The site on this antibiotic biosynthesis monooxygenase from Rhodobacterales poses a mixed chemical problem: leucines and alanines that favor burial lie beside acids, an arginine and amides that need polar partners. A binder has to cover the first group without stranding the second.

Target sequence: MIYLVAMHRAHPGCEGVLKQSLVALIAPTRAEAGCIRYELHEARGHPGRFLFYEVWETQAHLDAHAASAHLAAYNETSRDWIAATELLPLDFVA

Starting binder, a 66-residue minibinder: MKTKKDVERVVEEYREEFERKGYTNVKIKAIPKFYEHKGKDALDIFLSIAYIDNGEERYAYKMIFL

Predicted starting complex, target first:
Amino acid sequence: MIYLVAMHRAHPGCEGVLKQSLVALIAPTRAEAGCIRYELHEARGHPGRFLFYEVWETQAHLDAHAASAHLAAYNETSRDWIAATELLPLDFVA
Amino acid sequence: MKTKKDVERVVEEYREEFERKGYTNVKIKAIPKFYEHKGKDALDIFLSIAYIDNGEERYAYKMIFL
Repeated sequence: MIYLVAMHRAHPGCEGVLKQSLVALIAPTRAEAGCIRYELHEARGHPGRFLFYEVWETQAHLDAHAASAHLAAYNETSRDWIAATELLPLDFVA
Repeated sequence: MKTKKDVERVVEEYREEFERKGYTNVKIKAIPKFYEHKGKDALDIFLSIAYIDNGEERYAYKMIFL
């Protein structure tokens, strides 16, 4: 099991367009092999600060997601809207 | 112009950073995508980094836009 938080912060004025692009990732990503969980949140009181909580069955499944056509298209479309991205692997504690 | 040499440079920069932090057995897999963006060459790189920290196997992930 791979547990991951992917945090994205939009440039000012890009909050809405980035949100739409992130939402559009959900259905194709959940259809991928090994996608156990793929959930989008926006930070309360901080528009344009987004978080995906992700669970993948194996590292190979996460690698396939990283190489997917839908993620590549999202990256190409959204790269100018993103001020920062951070990927945080997690250990399950409880 | 973005090339495989840019991917190699980014990989080596992260390897050096992780080794400076005292991590060992650093192994990096890179998934690059080369394309044109607004008339300029663009390169997106996803890195999957495996390493040892205090005897424990750990992973890090990076997304780089060049």

All structures here are computed, and every verdict on binding is a prediction drawn from a modeled interface, not a measurement. The binder lays three strands against a helical stretch of the target and the neighboring strands. Mutations always refer to the binder, and each mutant is built on the best design so far and compared with it.

The first mutant is Y35K+S48Y+F65Q. Tyr35 lies against target Glu76 and hydrogen-bonds to Arg79, Ser48 hydrogen-bonds to target Gln59, and Phe65 rests on target Asn75, Arg79 and Ile82. The combination makes predicted binding far weaker. No reliable placement emerges, so blame cannot be assigned, though removing both rings near target Arg79 is a plausible cost.

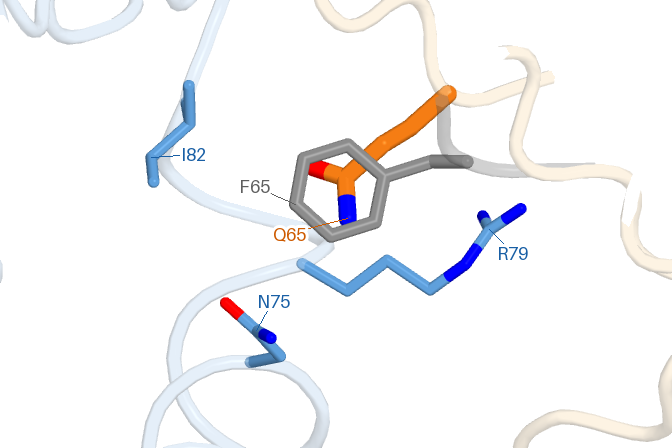
F65Q beside target Asn75, Arg79 and Ile82, with the old side chain gray, the new one orange and target residues blue. These views use one predicted model apiece and draw its polar contacts as dashes; some don't hold up in repeat predictions, and the text doesn't count them.

Y35H+F46Q+F65L changes the same rings along with Phe46, which covers target Ala66 and Leu87 from the second strand. In the model, it seems to diminish affinity sharply. The binder's position is uncertain; glutamine is probably a poor cover for those nonpolar residues.

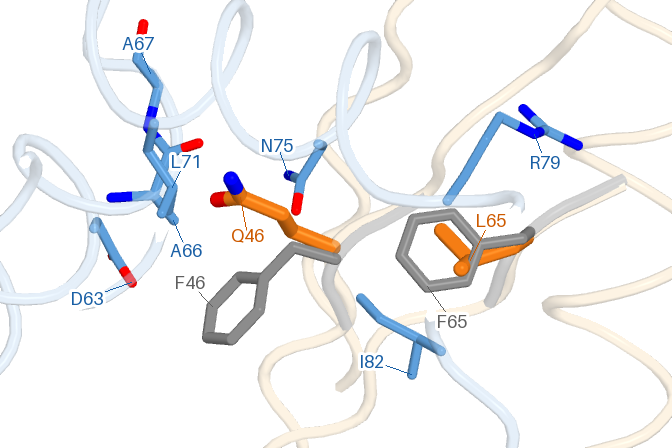
F65L and F46Q, overlaid on the earlier design's pose, with target Ala66, Leu71, Asn75, Arg79 and Ile82.

Y35F+H37L+L43F alters Tyr35 again, plus His37, which lies on target Arg79 and Asp80 and hydrogen-bonds to the latter, and Leu43, which only grazes Arg79. Following these mutations, the target is expected to be bound far worse. The model settles on no convincing complex. Neither Phe35 nor Leu37 has a hydrogen-bonding side chain, which may leave the target's charges unsatisfied.

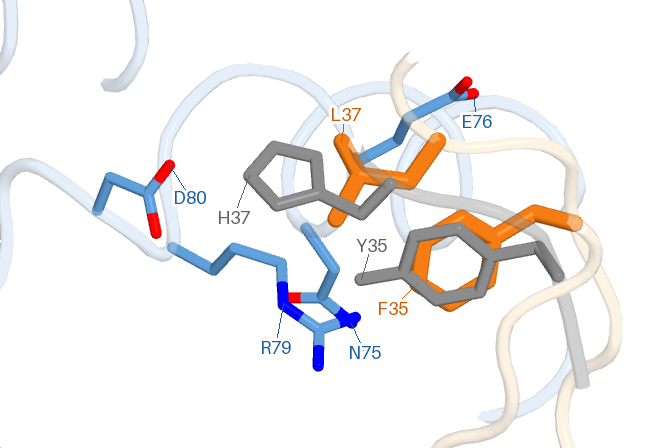
H37L and Y35F near target Glu76, Arg79 and Asp80.

In D44L+Y61R+F65M, Phe65 changes together with Asp44, a salt-bridge partner of target Arg79, and Tyr61, which covers target Leu4, Leu62, Leu87 and Pro89 while packing and hydrogen-bonding with Gln59. Per the model, this probably lowers affinity greatly. The docking is unreliable, but placing a charge in that hydrophobic patch is a likely liability.

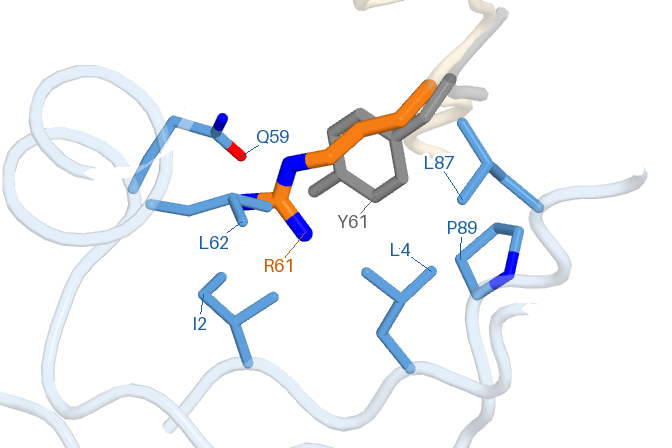
Y61R, overlaid on the earlier design's pose, with target Leu4, Gln59, Leu62, Leu87 and Pro89.

K38M+Y59L+L66I replaces loop residue Lys38, paired with target Asp80; Tyr59, in light contact with target Gln59 and Pro89; and Leu66, whose backbone hydrogen-bonds to target Arg79. It makes modeled binding weaker. Ile66 keeps the backbone bond and Leu59 stays peripheral, but Met38 merely brushes Asp80. Binder Tyr35 gains packing on Arg79, while Ser48 loses its hydrogen bond. The missing salt bridge is the likeliest cause.

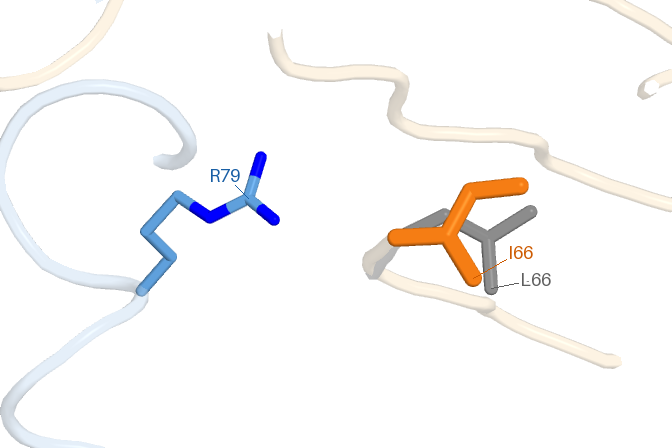
L66I beside target Arg79.

A42M+K62Q+F65T pairs another Phe65 substitution with changes at Ala42 and Lys62, which skim target Arg79 and Leu87, respectively. The set seems to cut predicted affinity steeply. There is no trustworthy arrangement to inspect. Threonine may be too short to reach what the ring covered.

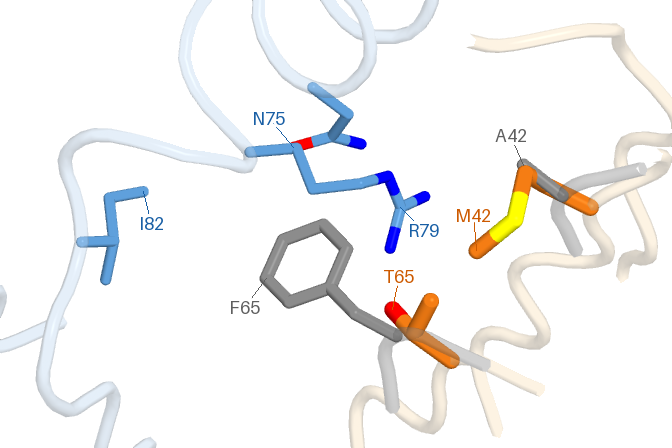
F65T and A42M near target Asn75, Arg79 and Ile82.

I31F+A42W+R58Q enlarges Ala42 and Ile31, which sits on target Asp63, Ala66 and Ala67, and replaces Arg58, which forms a salt bridge with target Asp91. The prediction is that the target will be bound far worse. With the binder's placement unresolved, crowding by the new rings is only a guess.

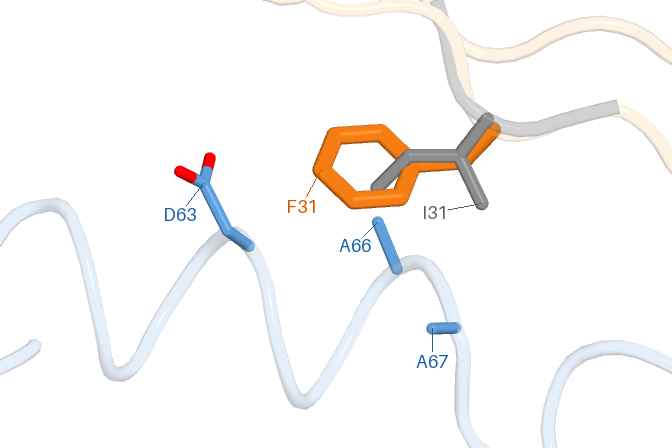
I31F with target Asp63, Ala66 and Ala67.

H37Q+L43D+Y59S changes His37, the partner of target Asp80, and the marginal contacts Leu43 and Tyr59. Per the model, it probably reduces affinity a great deal. No dependable complex forms. Glutamine may not reproduce the histidine's fit, and aspartate tends to destabilize a strand.

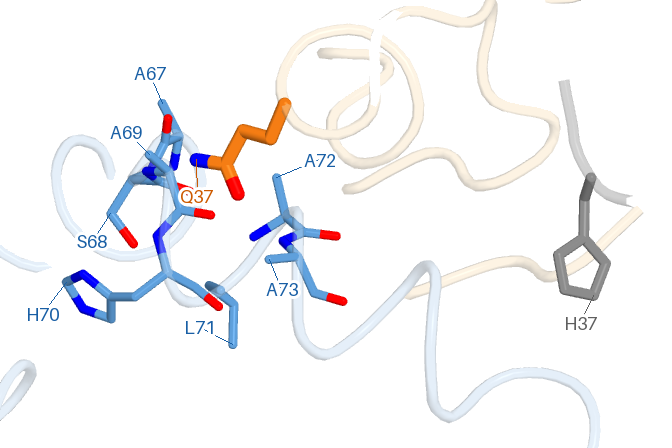
H37Q, overlaid on the earlier design's pose, with target residues Ala67 through Ala73.

R58N+Y59R+M63Q acts on the third strand: Arg58, paired with target Asp91; the lightly engaged Tyr59; and Met63, which brushes target Asn75, Thr85 and Leu87. It makes predicted binding stronger, and this mutant becomes the best design so far. Arg59 packs against target Gln59 and hydrogen-bonds to it, Gln63 remains a light contact, and Asn58 has no lasting partner. The new contact may outweigh the lost salt bridge, though no mutation is tested alone.

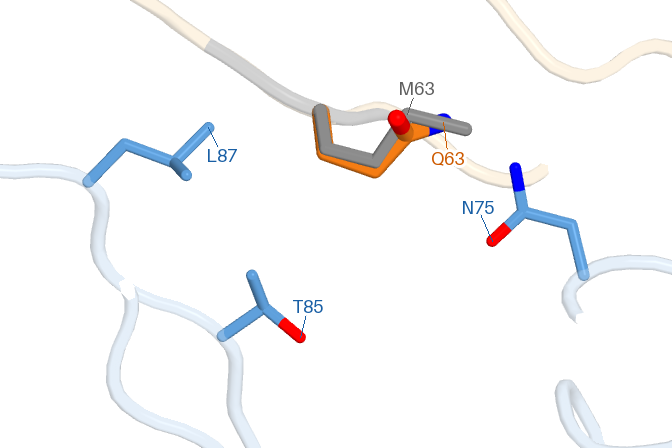
M63Q near target Asn75, Thr85 and Leu87.

K4E+K40R+A42V changes Lys4 and Lys40, neither in steady contact with the target, and Ala42, at the edge of target Arg79. It seems to leave computed affinity about the same and is not kept. Val42 packs on Arg79, but Arg40 brings a like charge close to it, and binder Ile31, His37 and Ser48 each give up some contact. Gains and losses may cancel.

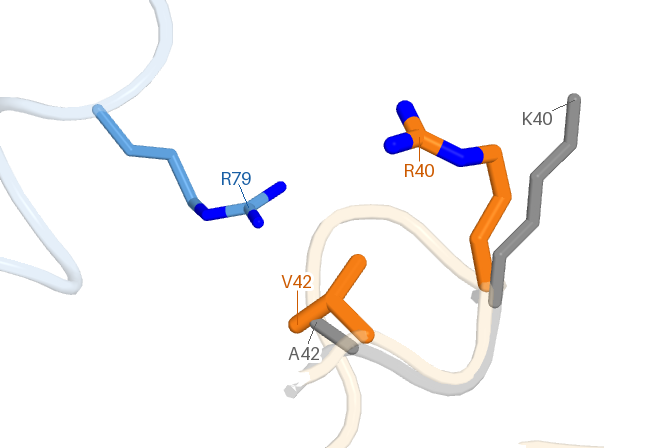
A42V and K40R beside target Arg79.

K33R+D41S+N58R alters Lys33, which just reaches target Ala72, and Asp41 and Asn58, which have no stable target contacts. With these mutations, the target is predicted to be bound better, and all are carried forward. Arg33 packs on Ala72 and forms a salt bridge with target Glu76, Arg58 regains target Asp91, and Ser41 stays free. The added charge pairs plausibly outweigh the loss of Ile31's contact with target Ala66 and of Ser48's hydrogen bond.

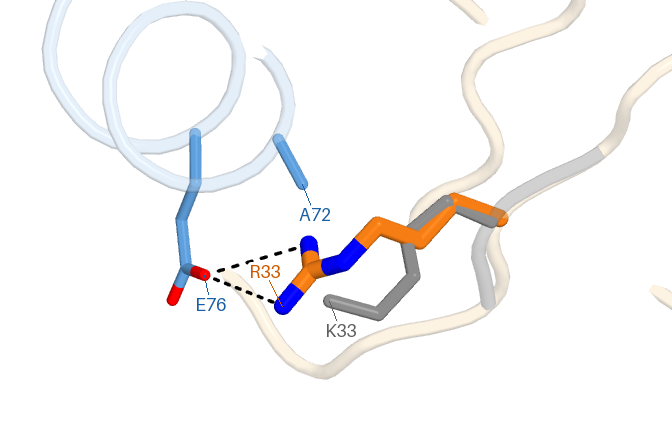
K33R with target Ala72 and Glu76.

K38E+A60V+L66N reverses the charge facing target Asp80, enlarges Ala60 at the margin of target Pro89, and replaces Leu66, backbone-bonded to target Arg79. Per the model, this probably lowers affinity severely. The binder finds no secure position, and repulsion between Glu38 and Asp80 is a reasonable suspect.

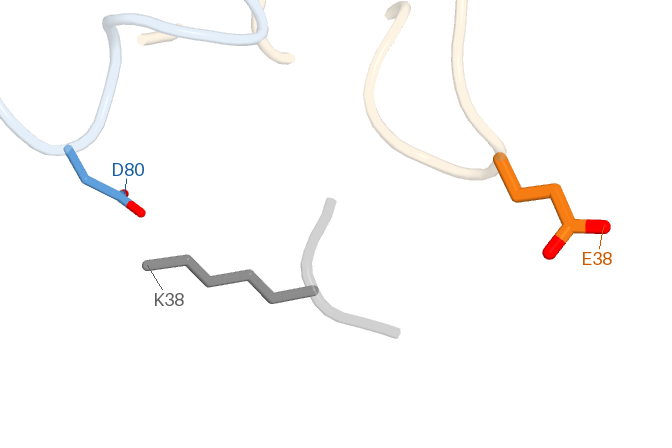
K38E, overlaid on the earlier design's pose, with target Asp80.

R33K+K38Y+D44Y replaces Arg33, Lys38 and Asp44, the salt-bridge partners of target Glu76, Asp80 and Arg79, respectively. It makes predicted binding much weaker. The resulting complex is too uncertain to read, but disturbing so much charge pairing at once could account for the drop.

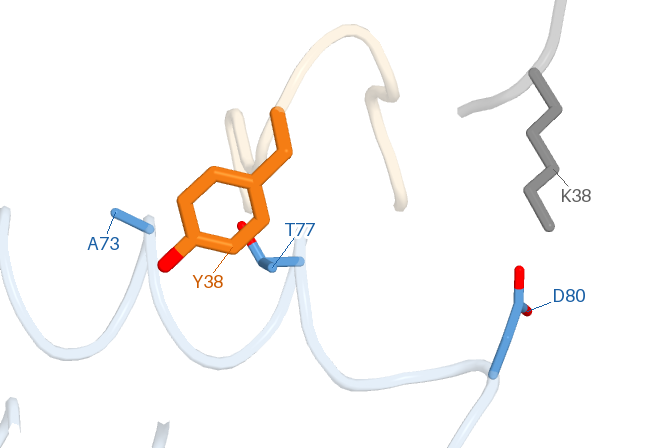
K38Y, overlaid on the earlier design's pose, with target Ala73, Thr77 and Asp80.

I31F+H37N+R59H changes Ile31, now resting on target Asp63 and Ala67; His37, on target Arg79 and Asp80; and Arg59, bonded to target Gln59. It seems to diminish modeled affinity. Phe31 packs on Asp63 and Ala66, and His59 touches Gln59 without a hydrogen bond, although binder Ser48 recovers one. Asn37 hardly reaches the target, so losing the histidine's packing and bond probably contributes.

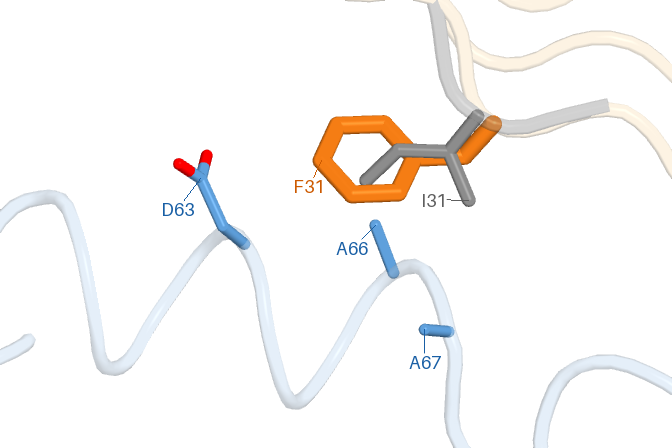
I31F beside target Asp63, Ala66 and Ala67.

D44E+R59N+F65K replaces Asp44, paired with target Arg79; Arg59, engaged with target Gln59; and Phe65, lying on target Asn75, Arg79 and Ile82. Following these mutations, the target is expected to be bound better, so this is now the best design so far. Lys65 packs along Arg79 and hydrogen-bonds to the backbone of Arg79 and Ile82. Glu44 trades the salt bridge for packing on Asn75, and Asn59 only skims target Pro89. Binder Ile31 and Arg33 gain contact with target Ala66, Arg33 also bonding to its backbone, while Arg58 loses its salt bridge and Tyr61 its packing on Gln59. Lysine can offer an amine to backbone carbonyls near a helix end, unlike the earlier substitutes at 65, but the credit belongs to the whole set.

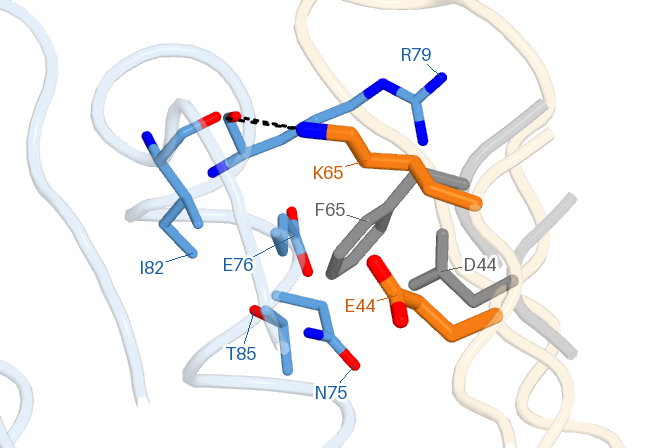
F65K and D44E among target Asn75, Glu76, Arg79, Ile82 and Thr85.

R33Y+E36A+K65L changes Lys65, with its bonds to the target backbone; Glu36, barely in reach of target Glu76; and Arg33, which now packs on target Ala66, Leu71 and Ala72 and hydrogen-bonds to Asn75 and the Ala66 backbone. Per the model, it probably lowers affinity drastically. No credible placement remains, perhaps because both long, positively charged donors are gone.

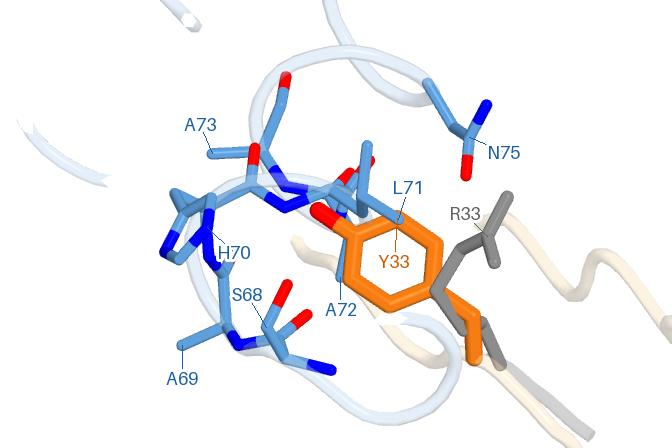
R33Y, overlaid on the earlier design's pose, with target Ser68, Leu71, Ala72 and Asn75.

R33K+F46Y+K65F returns Arg33 and Lys65, both bonded to the target backbone, to their starting identities and adds a hydroxyl to Phe46, which covers target Leu62, Ala66 and Leu87. It makes computed binding far weaker. Lys33 keeps the bond to Ala66 but loses target Leu71 and Asn75. Tyr46 retains only Ala66, and Phe65 packs on target Asn75 and Arg79 without backbone bonds. Binder Ile31, Tyr35 and His37 also shed contacts. Gains by Ser48, Tyr61 and Gln63 apparently cannot offset these losses.

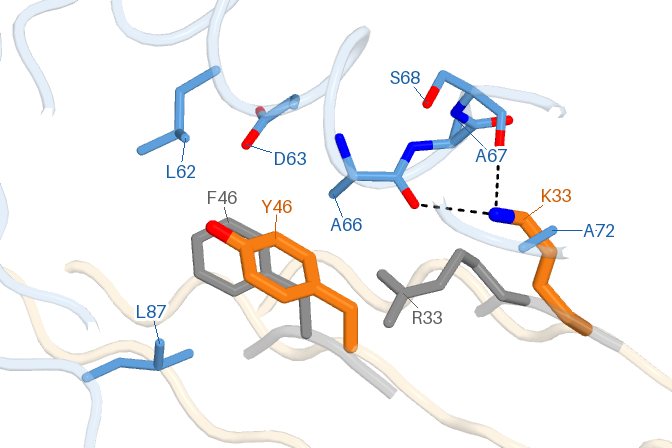
R33K and F46Y with target Leu62, Ala66, Ala67, Ala72 and Leu87.

The best design overall carries K33R+D41S+D44E+Y59N+M63Q+F65K. It is predicted to bind far better than the start, with a confidently modeled interface.

Final sequence: MKTKKDVERVVEEYREEFERKGYTNVKIKAIPRFYEHKGKSALEIFLSIAYIDNGEERNAYKQIKL

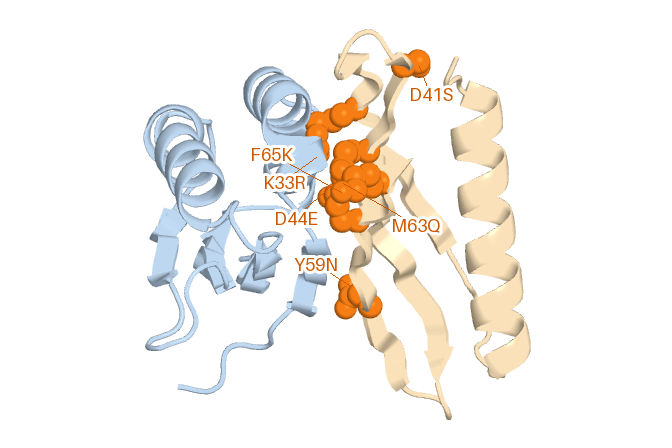
The whole final complex, with the target pale blue, the binder pale orange and side chains that differ from the start as orange spheres.

The predictions favor a binder that covers the nonpolar patch closely and meets the helix with hydrogen-bond donors, though grouped mutations leave each preference an inference. Binder Phe46 and Tyr61 supply aromatic cover for target Leu62 and Leu87, with Tyr61 extending to Leu4 and Pro89 and bonding to Gln59. Binder Ile31 fits over target Ala66 and Ala67, and Lys29 pairs with target Asp63.

Long, basic side chains are favored at binder positions 33 and 65: arginine reaching target Asn75 and the Ala66 backbone, and lysine reaching the backbone of Arg79 and Ile82. Around target Arg79 and Asp80, the model prefers binder Tyr35 and His37, rings that both pack and hydrogen-bond, with Lys38 as countercharge and a backbone bond from residue 66. Acidic residues suit binder position 44, while the salt bridge to target Asp91 and the Ser48 hydrogen bond appear dispensable.

The predictions argue against charge at binder position 61, added polarity at 46, a bulky ring at 31, loss of the positive charge at 38, and replacement of Tyr35 or His37, even with close analogues.